The surface this binder covers on the probable thioredoxin-2 of Rhabditina is a largely helical patch, where acidic side chains surround a methionine and small nonpolar residues. Neighbouring loops add a tryptophan and a serine. The binder is a helical miniprotein of 76 residues.

Target sequence: MQKALKLGSFFARSAISVKPTLATSKMTQLRHFSHGASVFDIDSVEDFTEKVIQSSVPVIVDFHAEWCGPCQALGPRLEEKVNGRQGSVLLAKINVDHAGELAMDYGISAVPTVFAFKNGEKISGFSGVLDDEQLDDFIEDVLAA

Starting binder: DLYEALIAAAGNPLEFAVTLYDYLRDYDEEEYDEIMEEIREYARERGYEDTYYRGKRIVDRYRRRVRLRELLRRHQ

Predicted complex (target, then binder):
């Protein structure tokens, strides 16, 4: 009786790292000031009530997580655009690993999800990543609402 | 069923938390603690125990929130 040749192989998981993008020194300086007057983190329901619900200025709320790759692309672009609006709109960032119960209050099960609040009420939102033109349109719609 | 839904959420701690809440919202604390240990072992055996711990942290906070809201409403 002929035995079949056994091709058993251990394959190492591909440990070839994706080449790191060379860091830019500009990012270091911008990160230091990205949490200025217009951008803040929300760590609790009480903080959300005070800084979002009771805000006299429209607030964009970004639900995100560190394990969420698309969130890392969206967050900085939102910060840049909000910081460019001279306080006419604010950005509240909610890490769902730290305050995920807020996401559950709003029926969110996926990140990134972005809401806009005006006068204590949710007026619009989107999930996923938008391009720059779409983000500008979203912010303009929030301001005009 | 619960375990099939949890496996489907094994890559997403937030969805995992939502699934835990949807199935277990009416469990008392003793029932909840018992089934959560069973769920933990199931997750460990299948390689998503990290998602379990992250999801449990979220849902436990939410369960406490819901209870507090109910308690406050009953005392108005």
């Amino acid at each position: 009786m002929q035995k079949a040749l056994k091709l058993g192989s251990f394959f190492a998981r591909s440990a070839i790292s994706v080449k790191p993008t060379l860091a830019t020194s500009k990012m270091t300086q911008l990160r230091h000031f990205s949490h200025g007057a217009s951008v803040f983190d929300i760590d609790s329901v009480e903080d959300f009530t005070e800084k979002v619900i009771q805000s006299s200025v429209p607030v964009i709320v970004d639900f995100h997580a560190e394990w969420c790759g698309p969130c890392q692309a969206l967050g900085p672009r939102l910060e840049e655009k909000v910081n460019g609006r001279q306080g006419s709109v604010l950005l509240a960032k909610i890490n769902v690993d730290h305050a995920g119960e807020l996401a559950m209050d709003y029926g969110i099960s996926a990140v990134p999800t972005v809401f806009a609040f005006k006068n204590g009420e949710k007026i619009s939102g989107f999930s996923g990543v938008l391009d720059d033109e779409q983000l500008d349109d979203f912010i303009e719609d929030v301001l005009a609402a | 069923d619960l375990y099939e839904a949890l496996i489907a959420a094994a890559g997403n701690p937030l969805e995992f938390a939502v699934t835990l809440y949807d199935y277990l919202r009416d469990y008392d604390e003793e029932e909840y603690d018992e089934i959560m240990e069973e769920i933990r072992e199931y997750a460990r055996e299948r390689g998503y125990e990290d998602t379990y711990y992250r999801g449990k942290r979220i849902v436990d906070r939410y369960r406490r929130r819901v209870r507090l809201r109910e308690l406050l409403r009953r005392h108005q």

Every structure and outcome here is a computed prediction, and none comes from measurement. Each step mutates the current lead, the best binder so far, and is compared with it. Mutations carry forward only when they produce a new lead.

Problem: What follows from changing glutamate 15 to asparagine in helix 2 and arginine 69 to tryptophan in helix 4?

Solution: Predicted binding is much weaker. Asn15 sits more closely against the target's Ser109, but Trp69 loses arginine's salt bridge to the target's Asp105 and finds no replacement. The lost charge pair is the likelier cause, though the mutations are not separated.

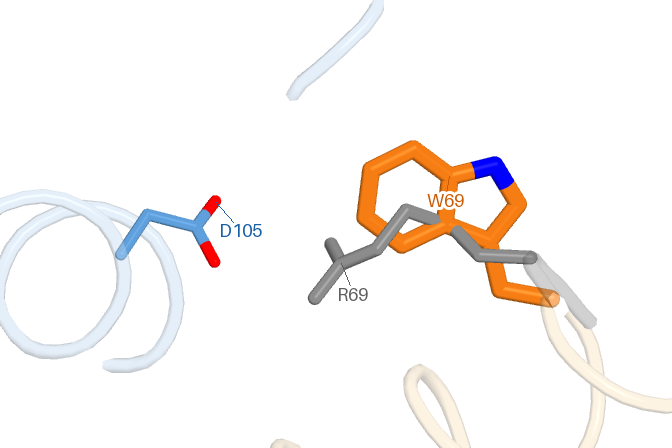
Arginine 69 to tryptophan near the target's Asp105, with the old side chain gray, the new one orange and target residues blue. Each close-up shows one of several predicted models, with close polar atoms joined by dashes; the text counts only contacts that most of the models share.

Problem: How does the binder fare with isoleucine 7 to arginine in helix 1 and aspartate 33 to leucine in helix 3?

Solution: The pair is predicted to boost binding and gives the new lead. Neither position holds a lasting contact with the target before or after, so the contacts do not explain the gain.

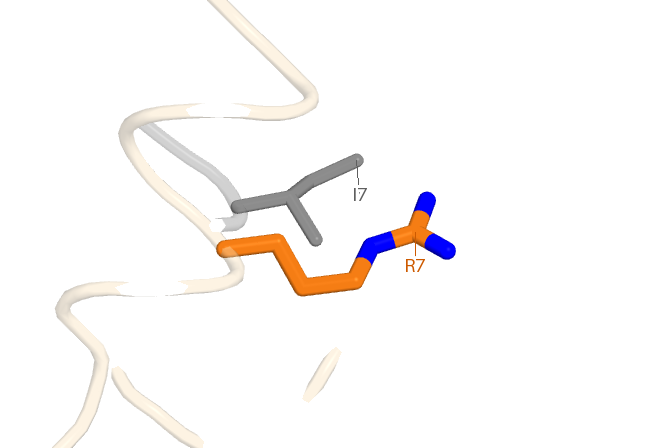
Isoleucine 7 to arginine, with no target residue close enough to draw.

Problem: What about glutamate 30 to tyrosine and methionine 36 to leucine, both in helix 3?

Solution: Predicted binding is weaker, and both are dropped. Old and new side chains alike stay off the target, leaving the loss unexplained.

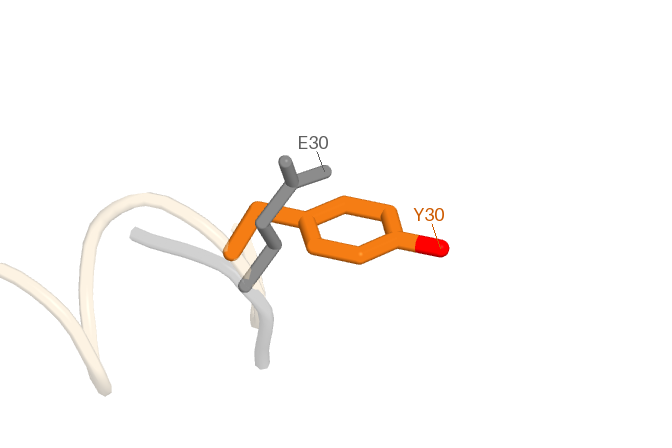
Glutamate 30 to tyrosine, with no target residue in drawing range.

Problem: Helix 2 receives proline 13 to glutamate and alanine 17 to leucine. What happens?

Solution: These are predicted to diminish binding greatly. In the lead, Pro13 rests against the target's Trp67 and Ala17 grazes its Met104; the mutant cannot be placed reliably. A charge may suit the aromatic ring poorly, or leucine may crowd a space that fits alanine.

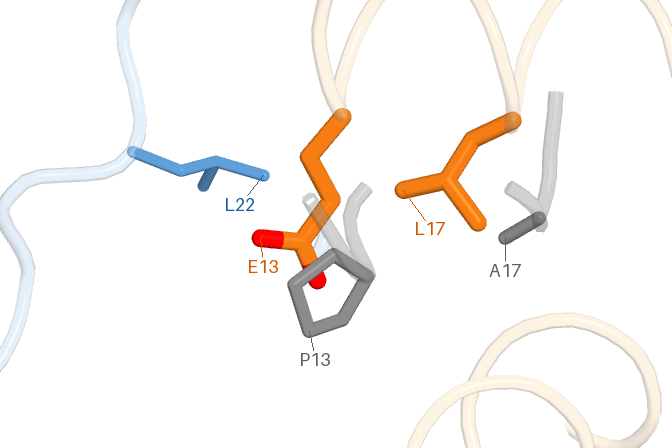
Proline 13 to glutamate and alanine 17 to leucine, with the target's Leu22.

Problem: What does arginine 65 to methionine do in helix 4?

Solution: Predicted binding is stronger, and Met65 joins the lead. Arg65 touches the target's Val45 and Glu101 and forms a salt bridge with its Asp105; methionine simply lies against the two acids. With the binder's Arg69 already pairing with that aspartate, a flexible nonpolar chain may serve better than a second charge.

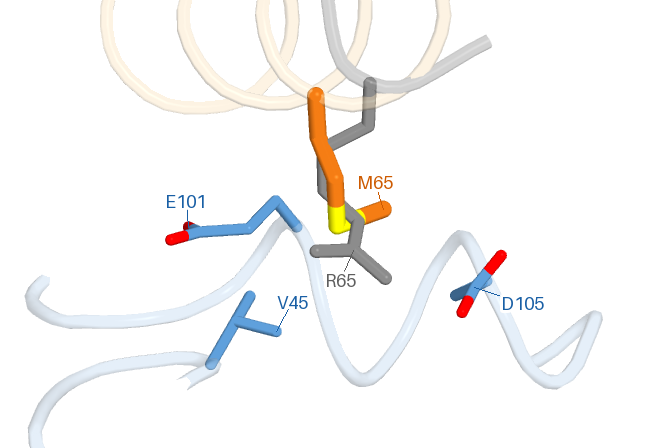
Arginine 65 to methionine, with the target's Val45, Glu101 and Asp105.

Problem: What does arginine 61 to histidine do, one turn earlier?

Solution: It is predicted to diminish binding sharply. Arg61 lies along the target's Glu101 and forms a salt bridge with it, whereas the histidine variant has no dependable position on the target. Shorter and mostly uncharged, histidine probably cannot maintain that pairing.

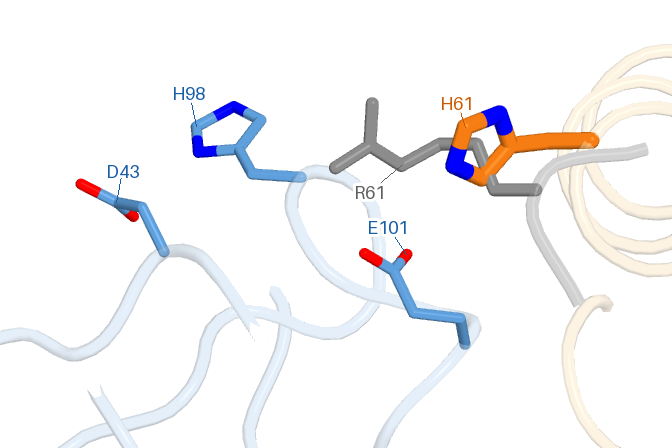
Arginine 61 to histidine, with the target's Asp43, His98 and Glu101.

Problem: How do glutamate 15 to glutamine in helix 2 and tyrosine 62 to valine in helix 4 affect the design?

Solution: Predicted binding is far weaker, and the arrangement of the complex becomes uncertain. Glu15 only brushes the target's Ser109, while Tyr62 covers its Glu101, Met104 and Asp105. Losing that broad ring is the more plausible cause, though it is not isolated.

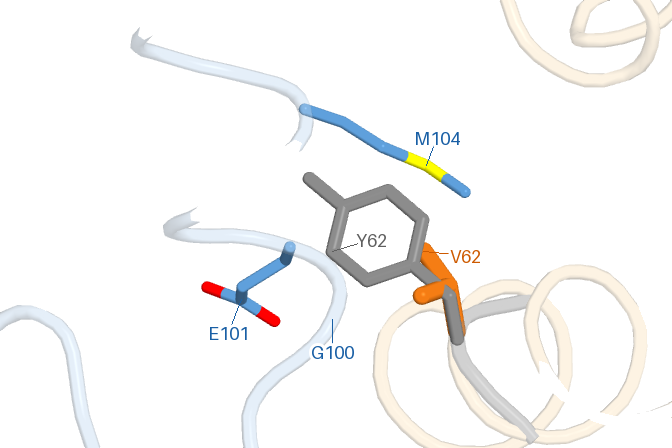
Tyrosine 62 to valine, with the target's Gly100, Glu101 and Met104.

Problem: What comes of alanine 8 to glutamate in helix 1 with glutamate 45 to arginine in helix 3?

Solution: Predicted binding is essentially unchanged, so the lead stays. Neither site engages the target in either version, which fits their tolerance of altered charge.

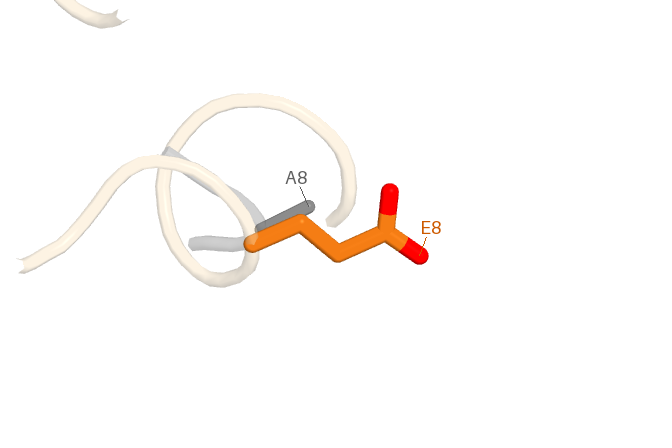
Alanine 8 to glutamate, with no target residue near enough to show.

Problem: What happens with leucine 14 to threonine in helix 2 and isoleucine 58 to valine in helix 4?

Solution: The result is much weaker predicted binding, with no trustworthy placement. In the lead, Leu14 nestles among the target's Val96, Ala103, Ile108, Ser109 and Ala110, and Ile58 meets its Val96, Gly100 and Met104. Shrinking both, and making one polar, probably leaves this nonpolar centre underfilled.

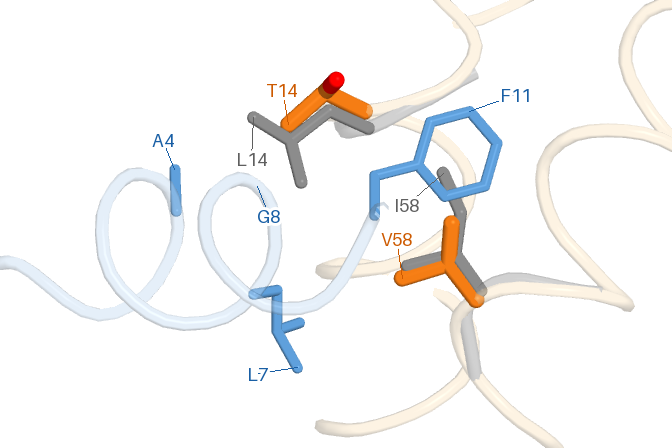
Leucine 14 to threonine and isoleucine 58 to valine, with the target's Ala4, Leu7, Gly8 and Phe11.

Problem: And isoleucine 58 to leucine, on its own?

Solution: This is predicted to diminish binding severely. Isoleucine's fit against the target's Val96, Gly100 and Met104 gives way to an uncertain complex. The two side chains match in size but branch at different carbons, so shape appears to matter here.

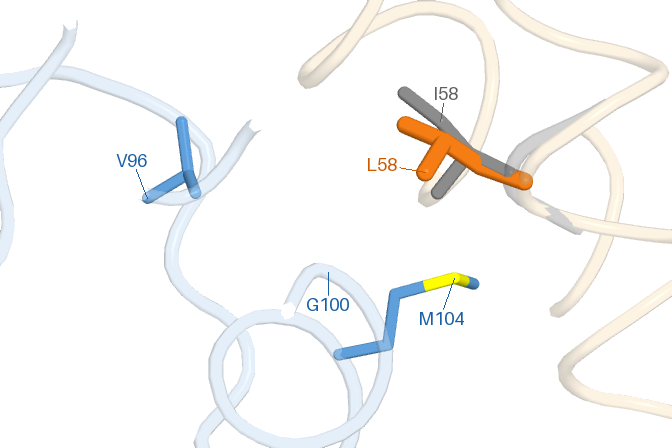
Isoleucine 58 to leucine, with the target's Val96, Gly100 and Met104.

Problem: What follows from glutamate 15 to leucine in helix 2 and arginine 64 to glutamate in helix 4?

Solution: Together they are predicted to boost binding, and both enter the lead. Leu15 skims the target's Ser109 just as glutamate does, and position 64 has no lasting partner either way. The contacts neither explain the gain nor assign it to one mutation.

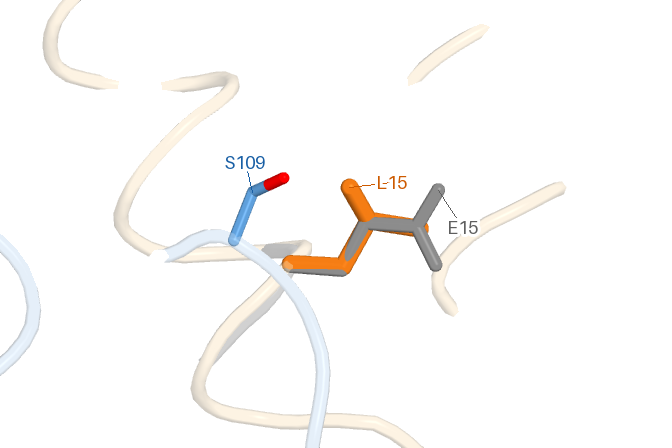
Glutamate 15 to leucine, with the target's Ser109.

Problem: How does the binder fare with aspartate 22 to leucine in helix 2 and tyrosine 62 to leucine in helix 4?

Solution: Predicted binding is much weaker, and no reliable complex emerges. Asp22 has no regular target contact to lose, whereas Tyr62 spans the target's Glu101, Met104 and Asp105. Suspicion again falls on removing the ring, though again a second mutation accompanies it.

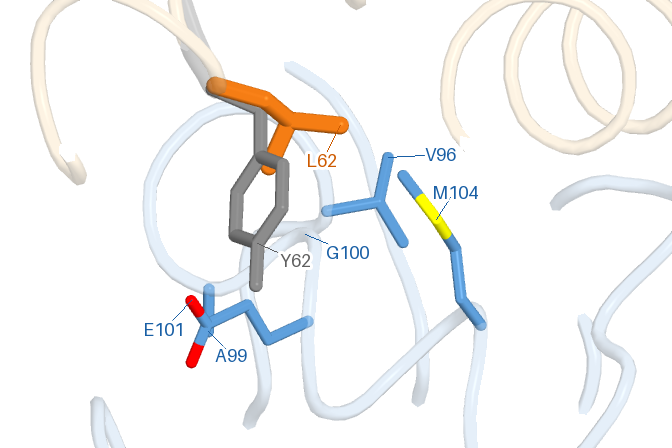
Tyrosine 62 to leucine, with the target's Val96, Ala99, Gly100, Glu101 and Met104.

Problem: What about glycine 11 to tryptophan, in the loop before helix 2, with aspartate 22 to tryptophan?

Solution: They are predicted to diminish binding greatly. Trp11 leans on the target's Trp67, which glycine hardly reaches, and Trp22 gains contact with its Gly107 and a hydrogen bond to its Met104 backbone. But the binder shifts: Asn12, Pro13 and Leu14 leave the target's Trp67 as Leu15 moves onto it. The added bulk seems to displace a better arrangement.

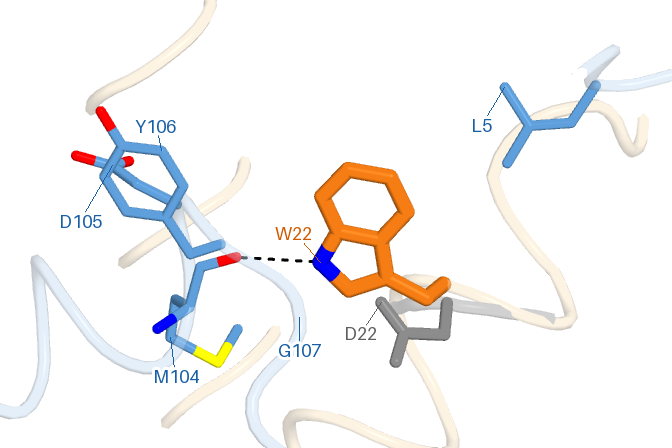
Aspartate 22 to tryptophan, with the target's Leu5, Met104, Asp105, Tyr106 and Gly107.

Problem: What does arginine 25 to threonine do in the loop after helix 2?

Solution: Predicted binding stays about level, and the mutation is not kept. Neither side chain settles against the target, so little seems to be at stake.

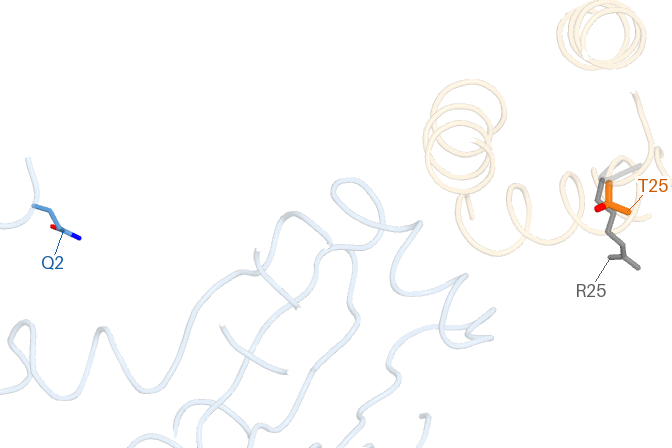
Arginine 25 to threonine, with the target's Gln2.

Problem: What comes of combining proline 13 to glycine with isoleucine 58 to leucine?

Solution: Predicted binding is far weaker, with the binder's position in doubt. The lead sets Pro13 against the target's Trp67 and Ile58 against its Gly100 and Met104. Leu58 alone causes a large loss in an earlier lead, so glycine's share is unknown.

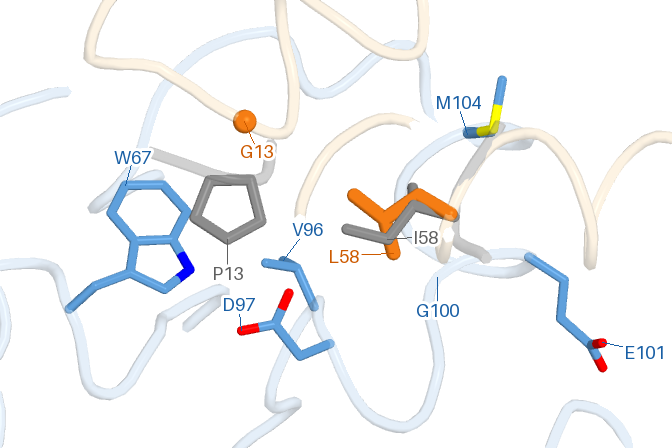
Isoleucine 58 to leucine and proline 13 to glycine, with target residues including Trp67, Gly100 and Met104.

Problem: How does asparagine 12 to serine, just before helix 2, affect the design?

Solution: It is predicted to diminish binding. Both side chains contact the target's Trp67, and the binder's Arg61 even gains a hydrogen bond to the target's His98 backbone. The contacts offer no clear reason for the loss.

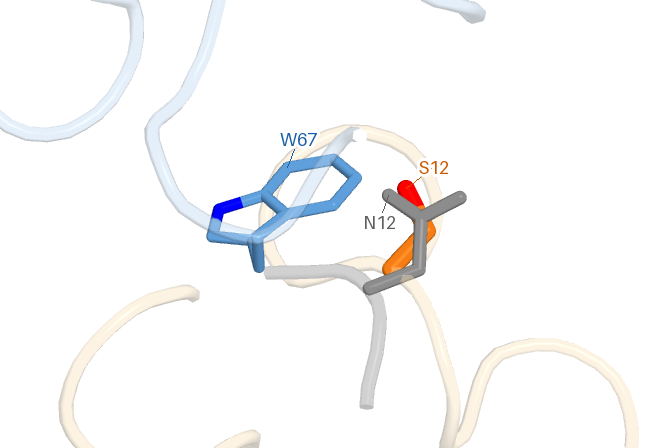
Asparagine 12 to serine, with the target's Trp67.

Problem: What happens with valine 18 to tyrosine in helix 2 and methionine 65 to arginine in helix 4?

Solution: Much weaker binding is predicted. Val18 touches the target's Met104 and Ser109; tyrosine also reaches its Gly107 and Ile108 and hydrogen bonds to its Ala103 and Ile108 backbones. Arg65 regains the salt bridge to the target's Asp105. However, the binder moves, and Leu14 loses the target's Trp67, Ser109 and Ala110. Tyrosine's bulk and the reversal of an earlier gain may both contribute.

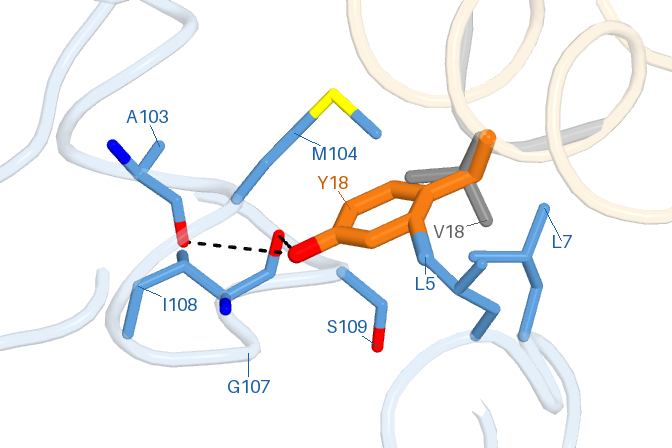
Valine 18 to tyrosine, with target residues including Ala103, Met104, Gly107, Ile108 and Ser109.

Problem: What follows from arginine 25 to valine in the loop and arginine 61 to glutamate in helix 4?

Solution: The pair is predicted to diminish binding steeply. Glu61 puts a negative charge beside the target's Glu101, probably turning attraction into repulsion. The binder shifts, Leu14 loses the target's Ala110, and Val25 grazes its Leu5 and Lys6. New contacts from the binder's Tyr27 and Glu31 to the target's Lys3 do not compensate.

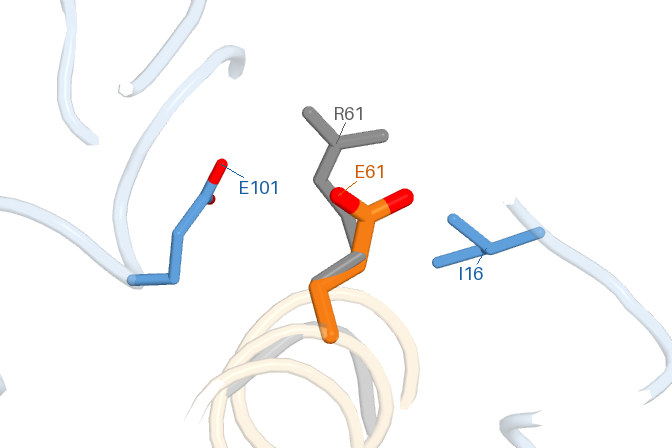
Arginine 61 to glutamate, with the target's Ile16 and Glu101.

Problem: What does arginine 54 to phenylalanine do in helix 4?

Solution: Predicted binding is far weaker. Phe54 lies against the target's Trp67 and Asp97 but cannot keep arginine's salt bridge with that aspartate. The binder's Asn12, Leu14 and Val18 lose the target's Trp67, Val96 and Met104 respectively, although Tyr62 gains a hydrogen bond to its Asp105. The charge pair may help seat the wider interface.

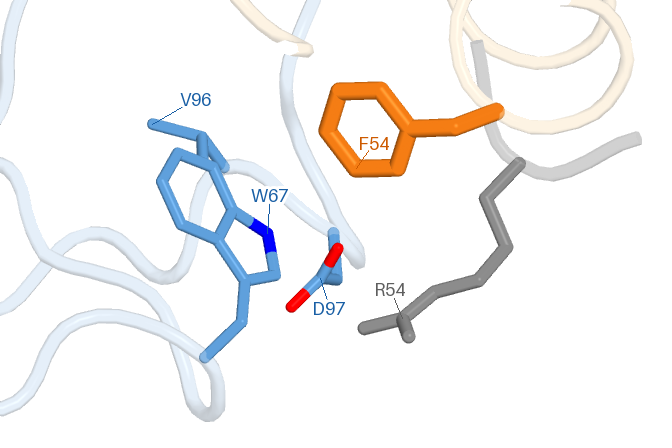
Arginine 54 to phenylalanine, with the target's Trp67, Val96 and Asp97.

The best design overall carries isoleucine 7 to arginine, glutamate 15 to leucine, aspartate 33 to leucine, arginine 64 to glutamate and arginine 65 to methionine. Its predicted binding is much stronger than the starting binder's, and its interface is modelled with confidence.

Final binder: DLYEALRAAAGNPLLFAVTLYDYLRDYDEEEYLEIMEEIREYARERGYEDTYYRGKRIVDRYREMVRLRELLRRHQ

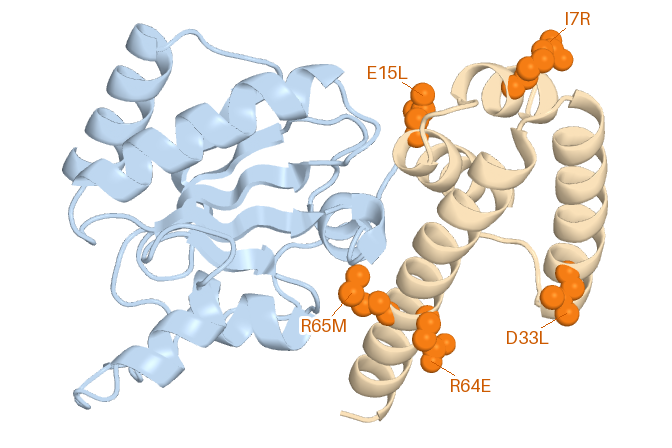
The final complex, with the target pale blue, the binder pale orange and side chains that differ from the start as orange spheres.

The predictions favor a closely fitted nonpolar centre. The binder's Leu14 sits by the target's Val96 and Ile108 to Ala110, while its own Val18, Tyr21, Ile58 and Tyr62 surround the target's Met104. Position 58 prefers isoleucine to leucine; paired mutations suggest leucine at 14, a compact side chain at 18 and an aromatic ring at 62. Asn12, and probably Pro13, are worth keeping against the target's Trp67.

Along the acidic rim, the predictions favor arginine at binder positions 54 and 61, and probably 69, facing the target's Asp97, Glu101 and Asp105 respectively, but methionine at 65. They argue against removing those three charges, shrinking the central side chains, or adding bulky rings that win local contacts while shifting the binder.